# Design review: a minibinder for UPF0122 protein D7V82_03080

The target is the bacterial UPF0122 protein D7V82_03080, possibly a single domain of it.

Target sequence: MMEQTRKGEGLEERIELSLLYDFYGALLKENQQRMFEASVLEDYNFTEIAEEEGISRQGAYDAIKRAAKQLRVYEEKLGLVAKFERQKELVKALHNELQGLGVPEEEERWKRVFKILEDILEE

Starting binder, 94 residues: SAEREERRRQSEEIVEAAKTMSNREILAEALRAAEEGRPEQAIVYLIARLVQNPGENLGRVDREKARSVLDLIAESGEFSTIRFFILYDLLGVN

Predicted starting complex, target first:
Amino acid sequence: MMEQTRKGEGLEERIELSLLYDFYGALLKENQQRMFEASVLEDYNFTEIAEEEGISRQGAYDAIKRAAKQLRVYEEKLGLVAKFERQKELVKALHNELQGLGVPEEEERWKRVFKILEDILEE
Amino acid sequence: SAEREERRRQSEEIVEAAKTMSNREILAEALRAAEEGRPEQAIVYLIARLVQNPGENLGRVDREKARSVLDLIAESGEFSTIRFFILYDLLGVN
């Protein structure tokens, strides 16, 4: 129970960090990008990252934590992730409204409309 | 890989350079990058400008140039549709 909750929280944090990195990662210093990618995107542990970077395990951990904090600071300034999530929710709501209106989904123009919406949601 | 390291190094250089560039200079470099088929660098210039100048509005000429940059990046087809609508809005060019 508690282990699954903590594991689930770790997975949600990694998903959040991955999305933050997708928007802001290029703004980090070169070594922060490298270590963050290795940890969050490629699932290397801190010992492996430390060996590759030639630093202590604690040093790798601290650098990755600082990178995550900086990504969150960028999000505080710009809110790109929050706006992305809101826009996806609006597209979902539009898709649902069109279905509720009973538009002729088999018509070619409407097929293209729904494909566009579905492609956006799958982004 | 050596290519990924080069991209990271280039991104760091762009961010550092942007700290001392005017909006006009940043947009000129972003446009050049986009025209030269490097939309990822063009995006770094735009986001660096936004982070370094939060809440600051672009003037009309700069907004038109920012729109041109975003249009070129969108034509590449490599980036999220929602991400560009957000950038259009934040840059005041929608």

The site is mostly helical. It includes a hydrophobic surface (target F23, L27, Y74, L78, L80 and F84), charged side chains (target D22, E30, R34, E37, E42 and K83) and the chain end at target E123. All structures and binding outcomes here are computational estimates, and none has been measured.

## 1. E5H, E12K, I82M

Modeling suggests that E5H, E12K and I82M together greatly loosen binding relative to the starting design. Originally, binder E5 forms a salt bridge with target R34, binder E12 lies against target K29, and binder I82 packs against target F84, Q87, K88 and I120. The variant has no reliable pose, so the cause is unclear. The starting design remains the running best.

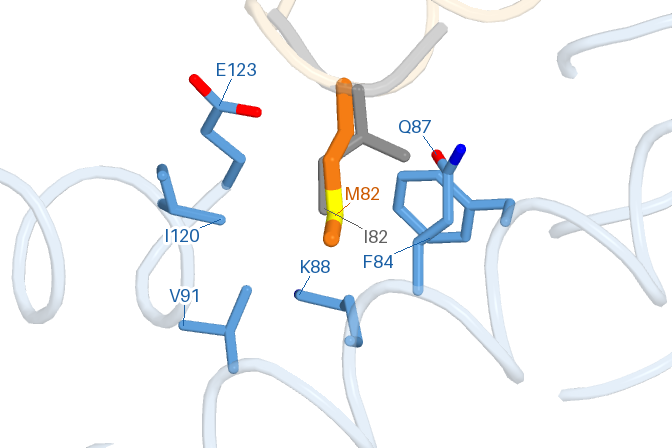
I82M near target F84, Q87, K88 and I120, with the old side chain gray, the new one orange and target residues blue. In every panel, a dashed line is a polar contact in that particular model; the description keeps to bonds found in a majority of the models.

## 2. I47L

For the I47L variant, predicted affinity rises above the running best. Both side chains, on binder helix 3, rest against target L27, so the contacts do not explain the gain. Leucine may fit this hydrophobic surface better or favor the helix. I47L is carried forward.

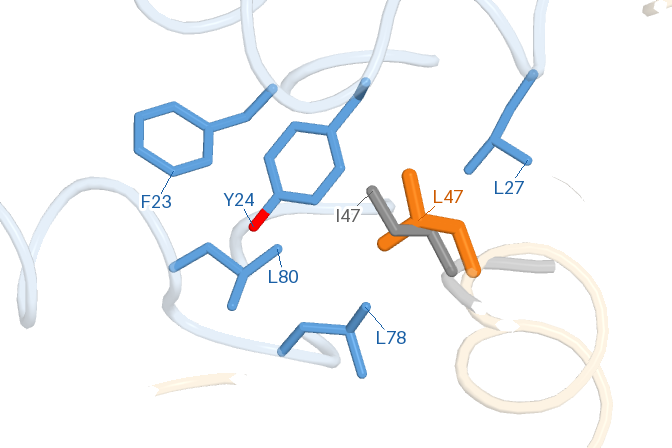
I47L beside target F23, L27, L78 and L80.

## 3. R83F

As I read the prediction, R83F is a large loss for binding. On binder helix 5, the arginine pairs with target D22 and lies against target F23. Phenylalanine keeps the F23 contact but cannot form the salt bridge, which suggests that hydrophobic contact alone is insufficient here. The arginine stays.

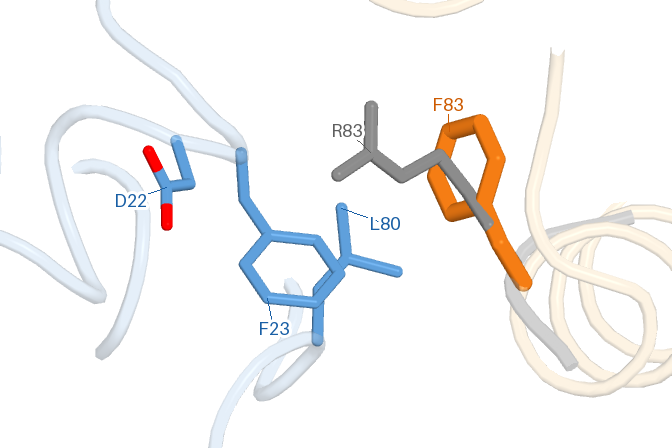
R83F beside target D22, F23 and L80.

## 4. V44A, L47G, I86S

Introducing V44A, L47G and I86S sharply decreases predicted affinity. Binder V44 only grazes target A26 and L27, but binder L47 sits on target L27, and binder I86 meets target L80, K83 and F84. No dependable pose emerges. Removing so much hydrophobic surface, and placing glycine in a helix, could each contribute. The variant is dropped.

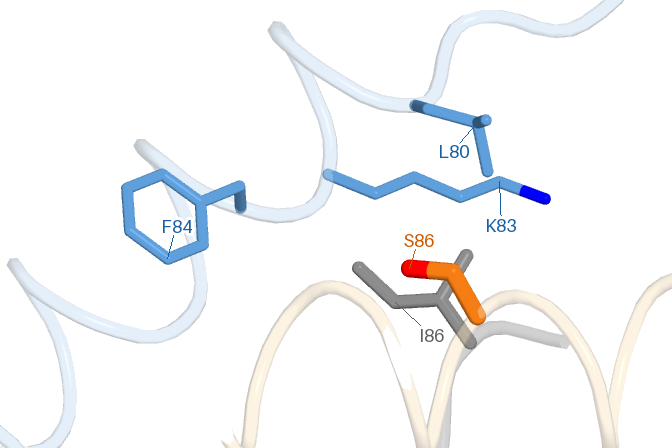
I86S near target L80, K83 and F84, with the variant laid onto the earlier design's pose.

## 5. V51A, R83L, I86L

Think of V51A, R83L and I86L as a major downgrade to predicted binding. Shrinking binder V51 keeps target Y74 but gives up target L27, L78 and a backbone hydrogen bond to K77. Binder L83 still touches target F23 without the D22 salt bridge, while binder L86 keeps the isoleucine's partners. Positions 51 and 83 are the likelier causes, though neither is isolated. None is kept.

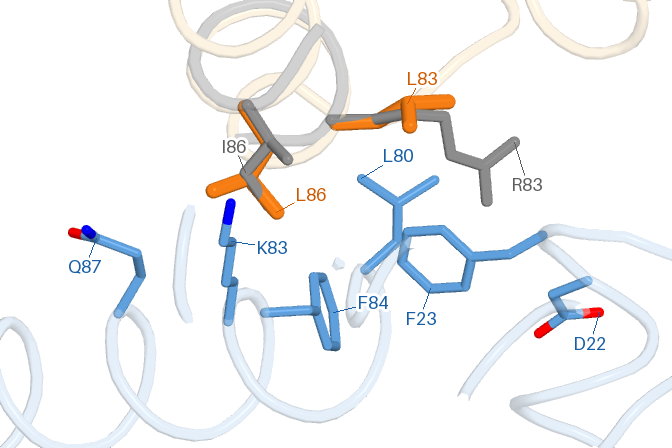
I86L and R83L near target D22, F23, L80, K83 and F84.

## 6. R4K

With R4K, predicted affinity is roughly maintained. On binder helix 1, arginine forms salt bridges with target E37 and E42, whereas the shorter lysine reaches only E37. The E42 pairing therefore seems dispensable while a positive charge remains. The running best keeps R4.

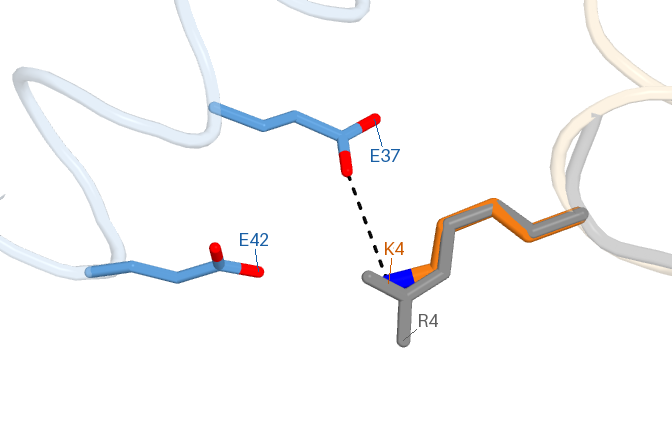
R4K beside target E37 and E42.

## 7. L50Q, I86D, D89A

The model suggests that L50Q, I86D and D89A loosen binding severely. In the running best, binder L50 contacts target L78, binder I86 lies against target L80, K83 and F84, and binder D89 pairs with target K83. The variant cannot be placed with confidence. A carboxylate facing hydrophobic residues and a lost salt bridge are both plausible costs. The set is discarded.

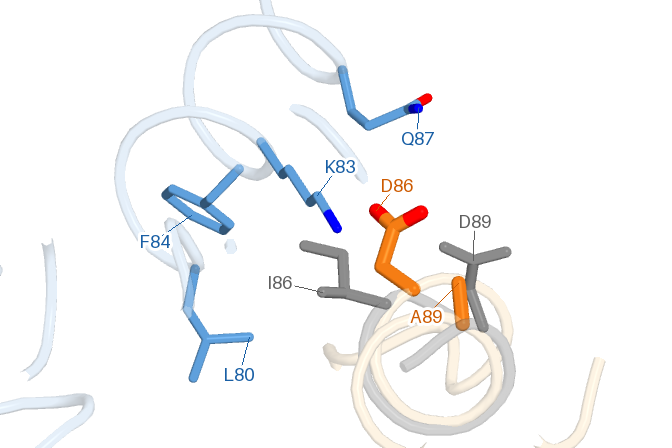
I86D and D89A near target L80, K83, F84 and Q87, with the variant laid onto the earlier design's pose.

## 8. I73A, I82L, F85L

For the variant with I73A, I82L and F85L, computed affinity rises. Binder positions 73 and 85 have no persistent target contact before or after. Binder L82 keeps the packing against target F84, Q87, K88 and I120 and adds a backbone hydrogen bond to E123. Binder S11 also gains hydrogen bonds to target Q33 and the A26 backbone. The binder may settle slightly differently, but no single mutation earns the credit. All three are carried forward.

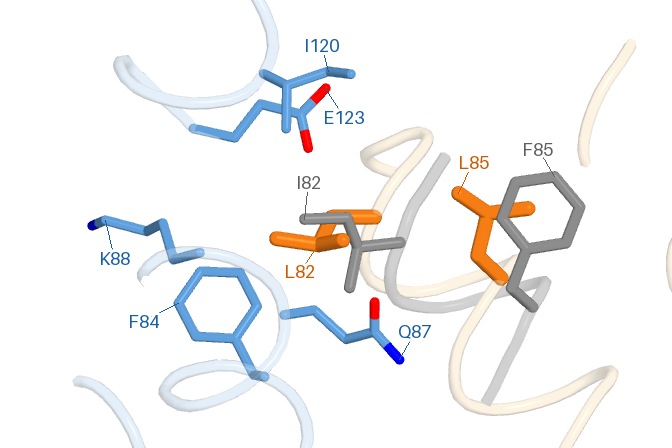
I82L and F85L with target F84, Q87, K88, I120 and E123.

## 9. S11A

The way I see it, S11A is a predicted loss for binding. Alanine still touches target A26 but lacks the hydroxyl that bonds to the A26 backbone and target Q33. Since this mutation stands alone, those hydrogen bonds probably help in this design. The serine stays.

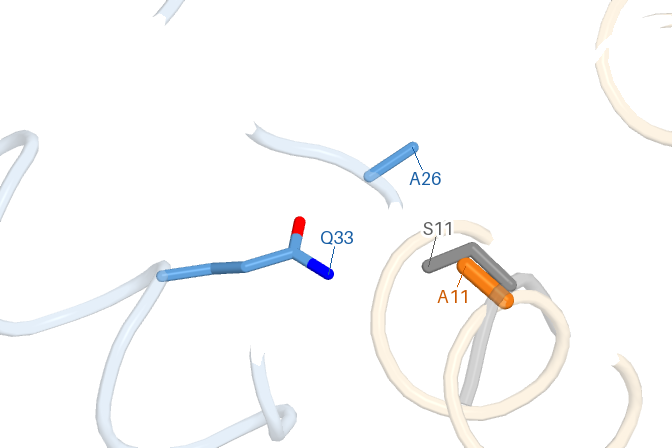
S11A beside target A26 and Q33.

## 10. R83F

Introducing R83F into the current running best greatly decreases modeled affinity. This time the phenylalanine holds no lasting contact, losing target F23 as well as D22. Hydrogen bonds also vanish from binder S11 to target A26 and Q33, and from binder S80 to target E123. The arginine may help seat the whole binder, and it is retained.

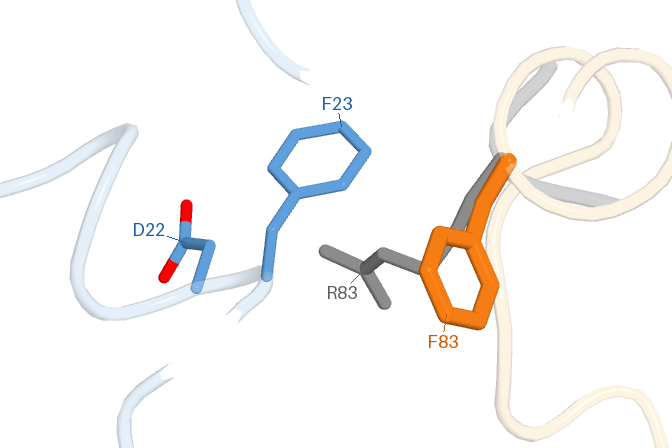
R83F with target D22 and F23.

## 11. S11N, E12Y, S80L

Think of S11N, E12Y and S80L as a steep downgrade in predicted binding. Binder N11 merely brushes target A26, without the serine's hydrogen bonds. Binder Y12 lies against target L28 and K29 but loses the bond to the E30 backbone. In a binder loop, L80 scarcely reaches target E123, and both the S80 hydrogen bond and the neighboring T81 backbone bond to it disappear. Extra bulk apparently fails to replace these polar contacts, and the variant is set aside.

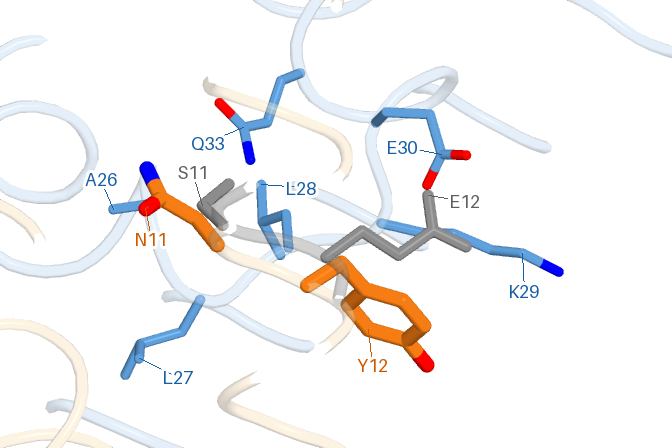
E12Y and S11N near target A26, L28, K29, E30 and Q33.

## 12. A18V, L50K, I86A

With A18V, L50K and I86A, predicted affinity improves. Binder position 18 stays off the interface. Binder K50 still packs against target L78, presumably through its aliphatic stem. Binder A86 retains target K83 and F84 and gains a backbone hydrogen bond to Q87, perhaps because a small side chain allows a closer approach. The gain comes despite lost hydrogen bonds at binder S11 and S80, and cannot be assigned to one mutation. All three are carried forward.

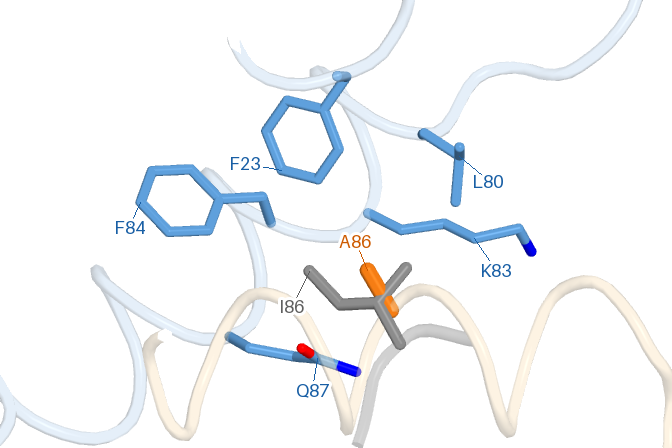
I86A near target L80, K83, F84 and Q87.

## 13. L82N, D89G, L90M

The modeled complex suggests that L82N, D89G and L90M loosen binding. Binder N82 keeps target F84 and hydrogen-bonds to Q87 and E123, but leaves K88 and I120. Binder G89 loses the salt bridge to target K83, and binder M90 keeps target L78 and L80 but not K83. The new polar bonds seem not to repay these losses, so the running best stands.

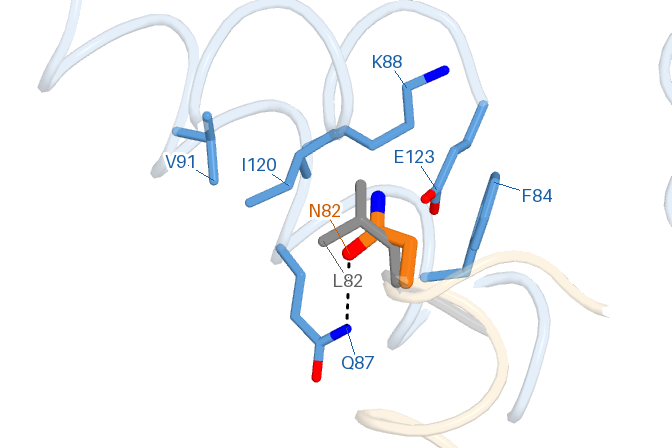
L82N near target F84, Q87, K88, I120 and E123.

## 14. V51W, D89Q, L90F

For the variant with V51W, D89Q and L90F, expected affinity falls sharply. Binder W51 adds target K77 to its Y74 and L78 contacts, while neighboring K50 loses target L78, possibly through crowding. Binder Q89 trades the target K83 salt bridge for a hydrogen bond to Q87, and binder F90 also loses target K83. Either the bulk or the missing charge could be responsible. None is kept.

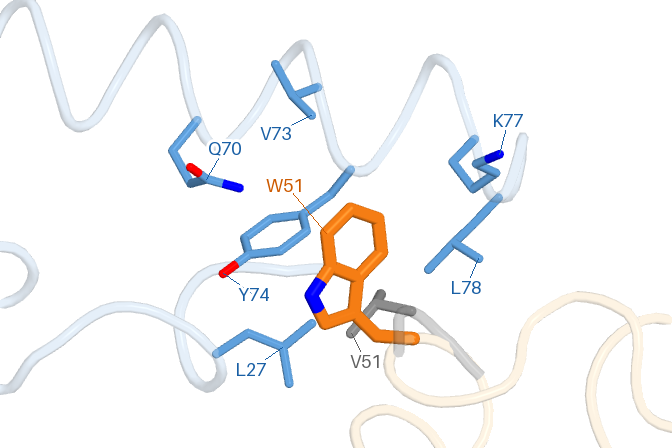
V51W near target L27, Y74, K77 and L78.

## 15. R9Q, L87I, L90K

To my eye, R9Q, L87I and L90K are close to a non-event for predicted binding. Binder Q9 hydrogen-bonds to target E30, which the arginine hardly reaches. Binder position 87 shifts from target L80 to F23, and binder K90 keeps target L80 but loses L78 and K83. Gains and losses may cancel. The running best is unchanged.

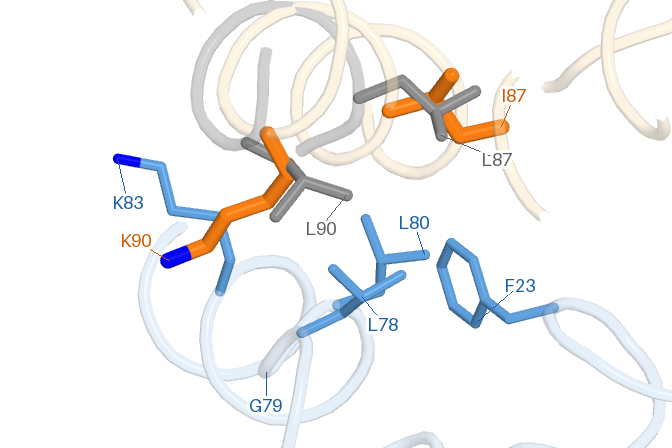
L90K and L87I near target F23, L78, L80 and K83.

## 16. R63K

Introducing R63K leaves computed affinity essentially unchanged. Neither side chain, on binder helix 4, holds a target contact, and the charge is conserved. Binder L82 picks up target Q87 without evident benefit. The mutation is not adopted.

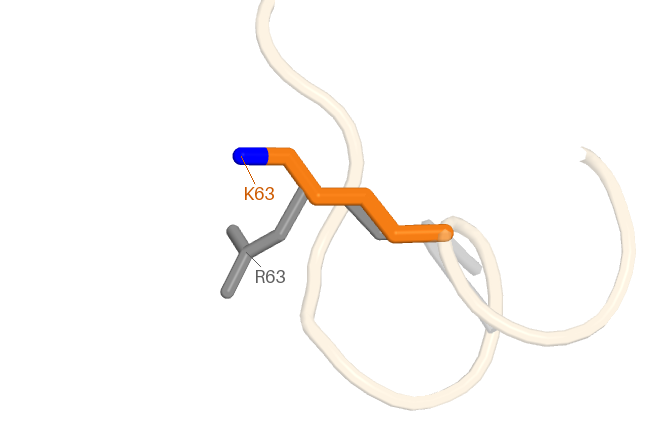
R63K, with no target residue close enough to be drawn.

## 17. E13A, N57E, F84M

Think of E13A, N57E and F84M as an upgrade to predicted binding. None of these binder positions has a stable target contact before or after. Elsewhere, binder S11 regains its hydrogen bonds to target A26 and Q33, binder L47 reaches target L80, and binder R8 no longer sits close to the like charge of target R34. The effect is probably indirect, through the binder's own packing. All three are carried forward.

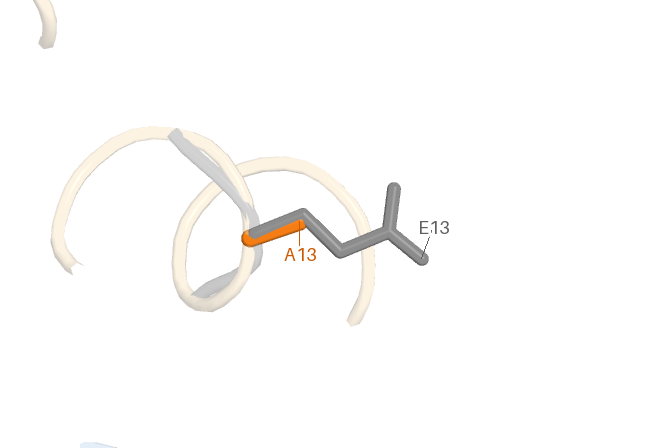
E13A, with no target residue close enough to be drawn.

## The best design and what the target favors

Variant 17 is the best overall, with a confidently modeled interface and much stronger predicted binding than the start. It carries E13A, A18V, I47L, L50K, N57E, I73A, I82L, F84M, F85L and I86A.

Final sequence: SAEREERRRQSEAIVEAVKTMSNREILAEALRAAEEGRPEQAIVYLLARKVQNPGEELGRVDREKARSVLDLAAESGEFSTLRMLALYDLLGVN

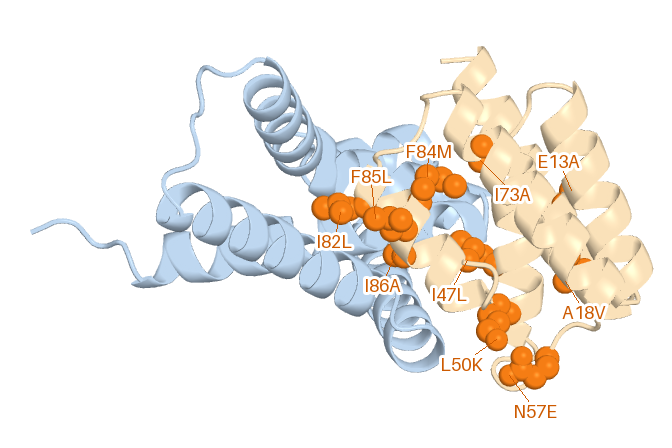
The final complex, with the target pale blue, the binder pale orange and side chains that differ from the start as orange spheres.

The predictions favor medium-sized aliphatic side chains over the target's hydrophobic surface: binder L47 on target L27 and L80, binder V51 on target Y74 and L78, and binder L82 on target F84 and I120. Binder position 86 accommodates alanine, and positions 50 and 90 tolerate lysine, although that evidence comes from combined mutations.

Among polar contacts, the clearest preferences are arginine at binder 83, facing target D22 and F23, and serine at binder 11, facing target A26 and Q33. In the final model, that arginine hydrogen-bonds to the D22 backbone. The predictions are also consistent with keeping a positive charge at binder 4 for target E37, small hydroxyl residues at binder 80 and 81 for target E123, and aspartate at binder 89 for target K83.

They argue most directly against phenylalanine at binder 83 and alanine at 11. With less certainty, they disfavor glycine at 47, alanine or tryptophan at 51, polar replacements at 82 and 86, and removing the charge at 89.